The target is an EfeO-type cupredoxin-like domain-containing protein from a Hyphomicrobiales bacterium.

Target sequence: MPNVLIASLMTLLVSTGVASADEFALSIKDHHFEPAELQVPAGKEFTLTVTNEDATAEEFESDDFDAEKVIAGHQSVVIHMEPLDAGRYEFFGEYHEDSAKGALVAK

Starting minibinder: SEEARRRKLRAKLRLKQFLLRVDQFFLRLYQRLLARSGGPIAEYAREAIPRIRRAIERKRAGIAEIRRQLA

Every structure and outcome here is a computed prediction, and no affinity has been measured.

## Mutant 1: K16N

The starting design is the first incumbent. Its K16, on helix 1, forms a salt bridge with target E68. Does K16N send predicted binding up, down, or leave it flat?

Prediction: Down, sharply.

The mutant cannot be placed on the target with confidence. Asparagine is shorter and uncharged, so losing the salt bridge is the likely cause.

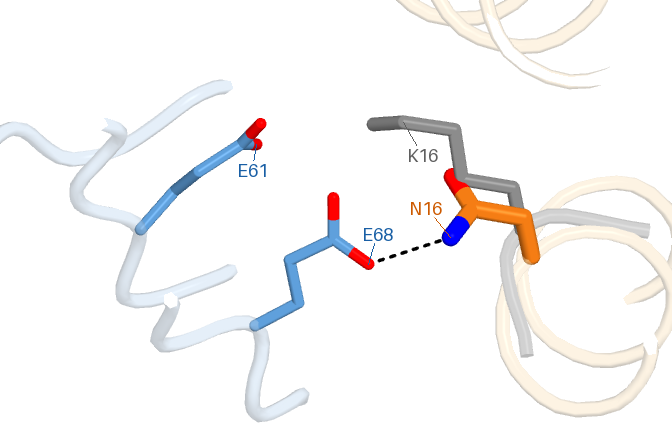
K16N near target E61 and E68, with the old side chain gray, the new one orange and target residues blue. Here and below, any dashes link polar atoms that lie close in one sampled model; the text counts only contacts that most of the models share.

## Mutant 2: L19K

Binder L19, on helix 1, rests against target E68. Is L19K expected to be a stronger binder than the incumbent, or a weaker one?

Prediction: A much weaker one.

No reliable binding arrangement emerges. Lysine might seem a good match for a glutamate, but this spot may need compact nonpolar packing more than a charge.

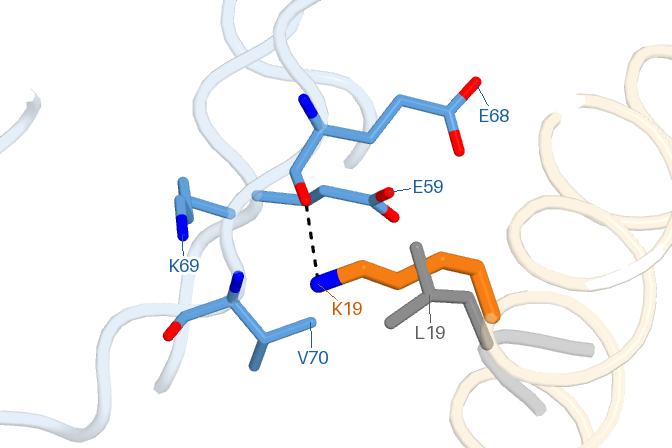
L19K with target E59, E68, K69 and V70.

## Mutant 3: L19R

The same leucine, lying against target E68, now becomes arginine. How does L19R stack up against the incumbent on modelled binding?

Prediction: Far behind it.

Again the binder's position is uncertain. Two long, positive side chains fare alike, which suggests that their length, their charge or both are unwelcome here.

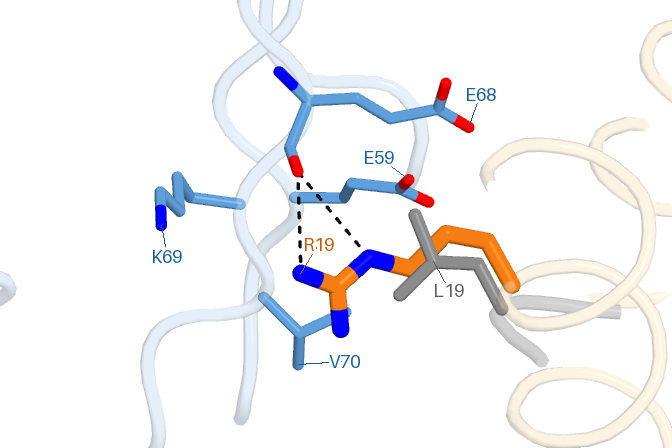
L19R with target E59, E68, K69 and V70.

## Mutant 4: R51K

On helix 2, binder R51 lies against target Y95 and H96 and makes a salt bridge with D98. Is complex formation favoured or disfavoured by R51K?

Prediction: Strongly disfavoured.

The modelling yields no dependable complex. The charge is unchanged, so arginine's reach and its flat, hydrogen-bonding guanidinium group probably matter.

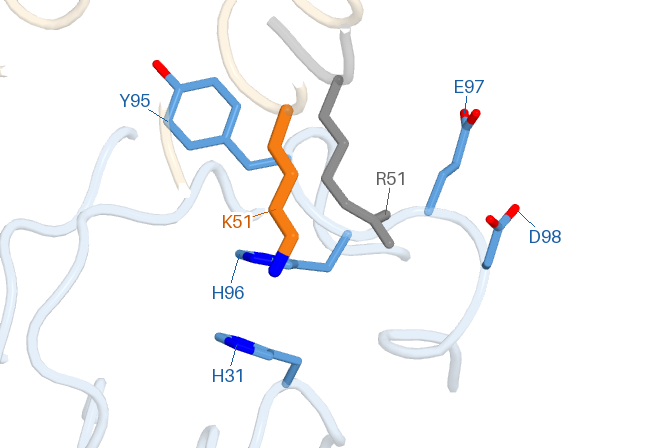
R51K with target H31, Y95, H96, E97 and D98.

## Mutant 5: L15T

Consider L15T, on helix 1, where the leucine only grazes target E68. Does it raise, lower, or preserve predicted binding?

Prediction: Raises it.

Threonine also just brushes E68, but binder L19 gains contact with target V70. A smaller neighbour may let the helix settle differently, although the contacts at position 15 do not explain the gain. L15T is carried into the new incumbent.

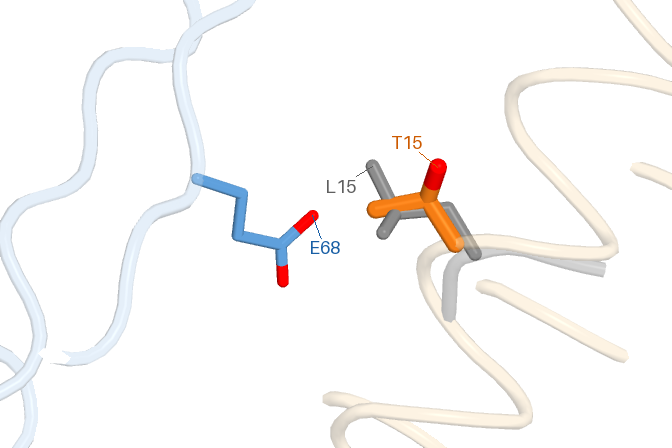
L15T beside target E68.

## Mutant 6: L19V

Binder L19 now touches both E68 and V70 on the target. Would L19V give the target a stronger predicted partner than the incumbent?

Prediction: Yes, a far stronger one.

Valine packs against target E59 and E68, and the surrounding interface shifts. Binder F26 leaves target Y95 and gains V70 and A72, while binder Y30 meets target T56. Binder Y44 loses its hydrogen bond to T56, and binder D23 is no longer near the like charge of target E94.

A short, nonpolar side chain plausibly lets helix 1 sit more snugly, which also fits the results for lysine and arginine. L19V joins L15T in the incumbent.

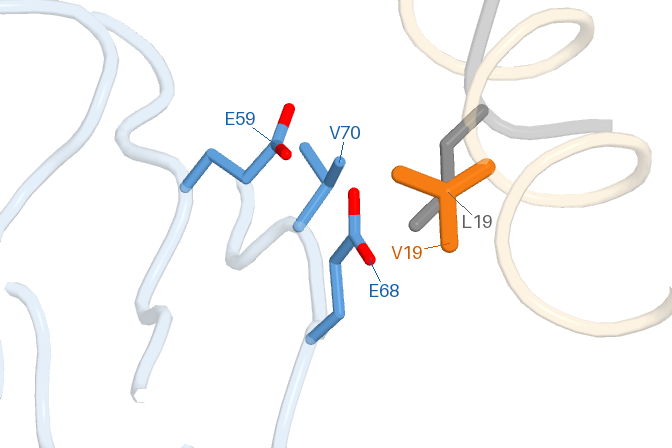
L19V with target E59, E68 and V70.

## Mutant 7: V22Q

Binder V22, on helix 1, sits against target V70. Up, down, or flat: what does V22Q do to computed binding?

Prediction: Flat.

Glutamine keeps the V70 contact, perhaps using the nonpolar stem of its side chain. The incumbent retains valine.

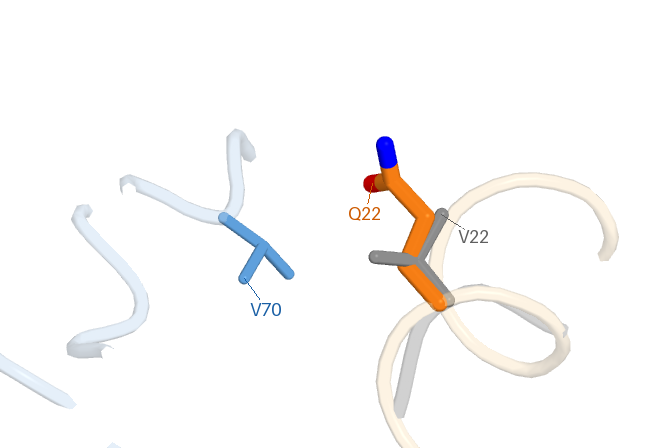
V22Q beside target V70.

## Mutant 8: E3A

Binder E3, near the start of helix 1, has no consistent contact with the target. Is E3A modelled as a stronger binder than the incumbent, or a weaker one?

Prediction: Neither; it is about equivalent.

Alanine makes no lasting contact either. The position is probably too remote for its charge to matter, even with an acidic target site. The swap is not kept.

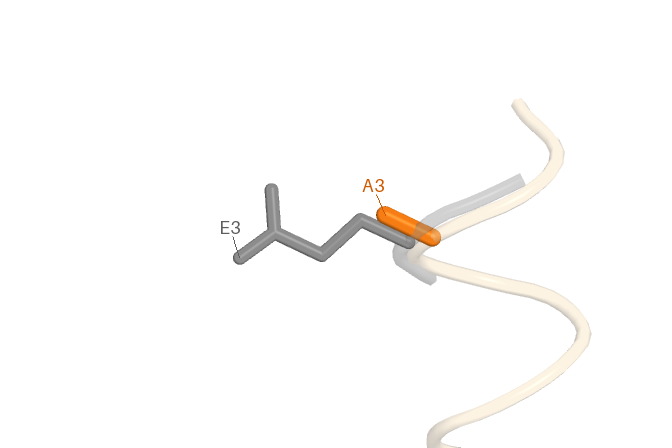
E3A, with no target residue close enough to be drawn.

## Mutant 9: R51K

In the current incumbent, R51 packs against target Y95 and H96, pairs with D98 and also hydrogen-bonds to the Y95 backbone. How does R51K compare on predicted binding in this setting?

Prediction: Far behind the incumbent.

Lysine still touches Y95 and H96 but loses both the salt bridge and the backbone hydrogen bond. A new bridge between binder K59 and target E61 does not compensate. Arginine's branched tip can probably serve several partners at once in a way that lysine's single amine cannot.

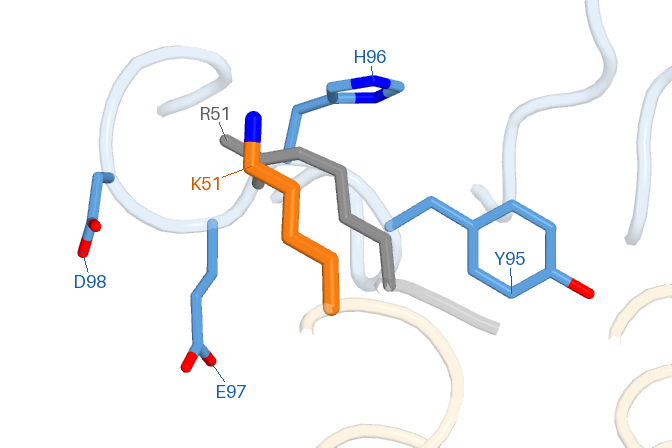
R51K with target Y95, H96, E97 and D98.

## Mutant 10: Y44A

Binder Y44, on helix 2, leans on target A55 and T56. Does Y44A favour or disfavour the modelled complex?

Prediction: Favours it.

Alanine makes only glancing contact with T56, so no added contact explains the improvement. The ring may have been crowding this target loop. Y44A is carried forward alongside L15T and L19V.

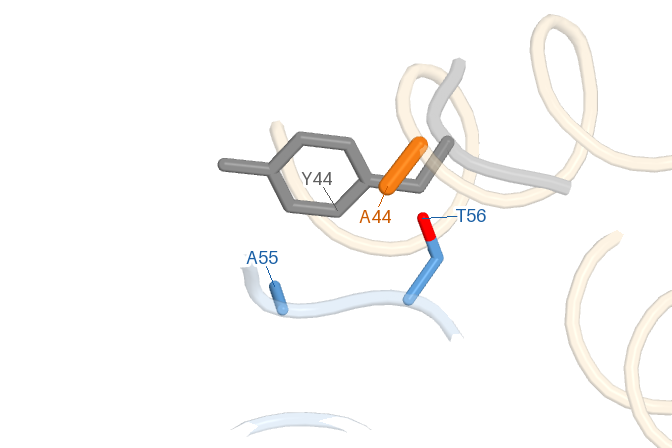
Y44A with target A55 and T56.

## Mutant 11: Y30W

Consider Y30W, on helix 1. The tyrosine packs against target T56 and hydrogen-bonds to the backbone of target A57. Is binding expected to rise, fall, or hold?

Prediction: It falls a long way.

Tryptophan hardly reaches T56, and the backbone bond disappears. Binder F26 loses target V70 and A72, and binder E47 loses its hydrogen bond to target H96. New contacts from binder V19 to target V70 and binder K59 to target E61 do not offset this. The larger ring, which lacks tyrosine's hydroxyl, probably unsettles the fit of both helices.

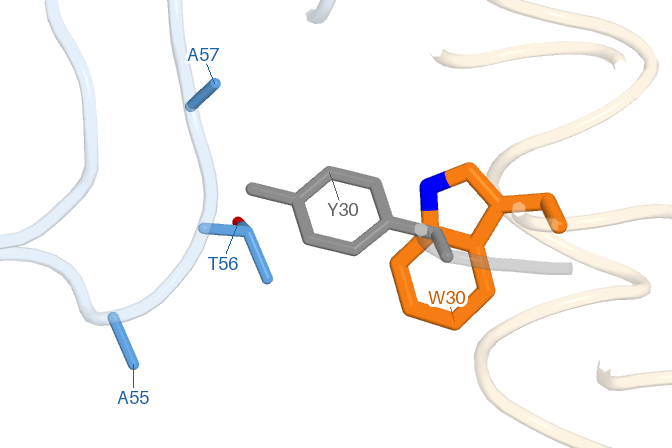
Y30W with target A55, T56 and A57.

## Mutant 12: K12L

Binder K12, on helix 1, pairs with target D66 in the starting design but has no stable contact in the incumbent. Would K12L make a stronger predicted partner?

Prediction: No, a roughly equivalent one.

Leucine does not engage the target either. With the salt bridge already gone, there seems to be little to lose. K12 stays.

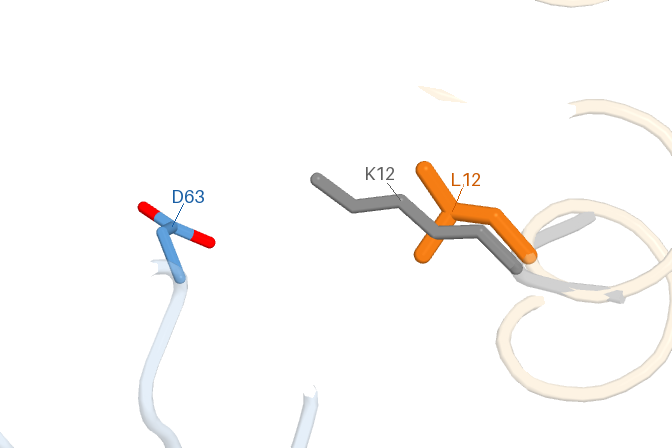
K12L near target D63.

## Mutant 13: D23Q

Binder D23, on helix 1, touches and hydrogen-bonds to target Y95, but sits near the like charge of target E59. Does D23Q move predicted binding up or down, or leave it flat?

Prediction: Flat.

Glutamine removes the repulsion, hydrogen-bonds to E59 instead of Y95, and still packs against Y95. Binder T15 gains target E68, and binder K59 gains target E61. However, binder K16 loses its bridge to E61, and binder V19 loses both target E59 and E68. Gains and losses appear to cancel, and the incumbent keeps D23.

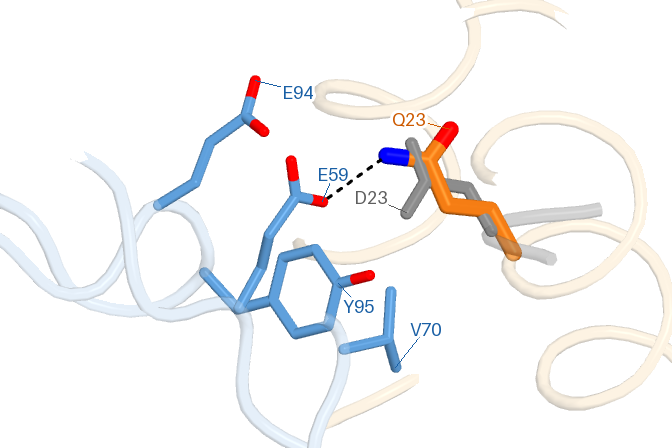
D23Q with target E59, V70, E94 and Y95.

## Mutant 14: R58K

Binder R58, on helix 2, forms salt bridges with target E94 and E97 and a hydrogen bond to the E94 backbone. Is R58K expected to bind more strongly than the incumbent, or more weakly?

Prediction: Neither; it binds about equally.

Lysine gives up the backbone bond but keeps both salt bridges. Positive charge seems to be the main requirement here, unlike at position 51. The swap is not adopted.

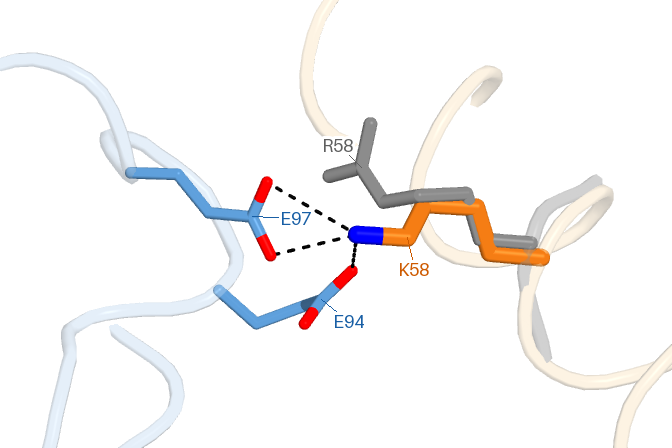
R58K with target E94 and E97.

## Mutant 15: A55H

The binder's A55, on helix 2, nestles against target E94 and Y95. Where does A55H stand relative to the incumbent on computed binding?

Prediction: Far behind it.

No convincing placement on the target is found. Alanine's methyl group presumably fits a gap that is too tight for a histidine ring.

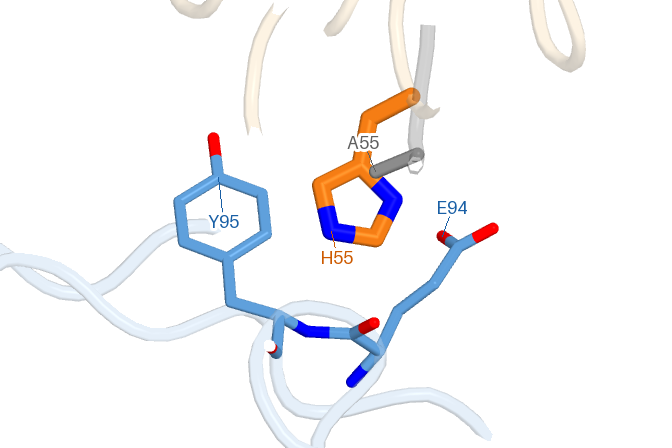
Binder swap A55H with target E94 and Y95.

## Mutant 16: K59R

Binder K59, on helix 2, forms salt bridges with target E59 and E68. Is complex formation favoured or disfavoured by K59R?

Prediction: Disfavoured.

Arginine keeps both bridges and adds one to target E61. Binder T15 gains contact with target E68, while binder V19 loses target E59. The bulkier tip may disturb that packing, though the contacts do not clearly explain the decline. The incumbent is unchanged.

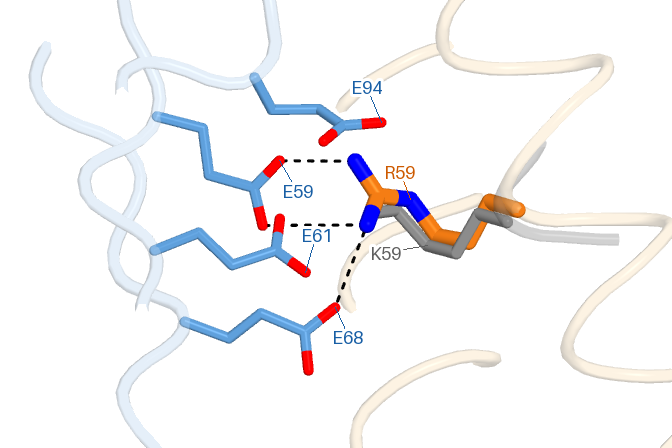
K59R with target E59, E61, E68 and E94.

## What the target wants

The best design overall carries L15T, L19V and Y44A. It has a confidently modelled interface and is predicted to bind far better than the start.

Final sequence: SEEARRRKLRAKLRTKQFVLRVDQFFLRLYQRLLARSGGPIAEAAREAIPRIRRAIERKRAGIAEIRRQLA

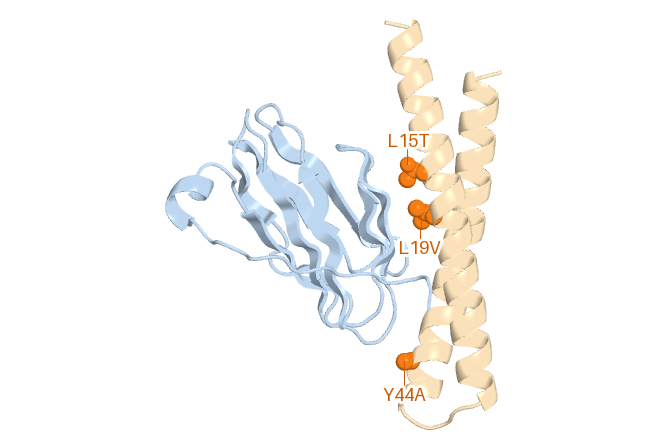
The final complex, with the target pale blue, the binder pale orange and the side chains changed by L15T, L19V and Y44A as orange spheres.

The predictions favour well-placed positive charges against this acidic site. Binder K16 and K59 engage the target's strand glutamates E59, E61 and E68, and lysine is preferred to the alternative tried at each. On the target's E94 to D98 loop, binder position 51 calls for arginine over lysine, while 58 accepts either.

Between these charges, the predictions favour close packing: valine at binder position 19, alanine at 55, and tyrosine at 30 to reach target T56 and the A57 backbone. Binder F26 covers target A57, V70 and A72, binder E47 meets H96, and binder A48 and I52 touch T56 and Y95 respectively, though none of these four is tested by a swap. Smaller side chains are favoured at binder positions 15 and 44, while 3, 12, 22 and 23 tolerate the swaps tried.

The changes to avoid, according to the predictions, are long positive side chains at 19, extra bulk at 30 or 55, loss of the charge at 16, and treating lysine and arginine as interchangeable at 51 or 59.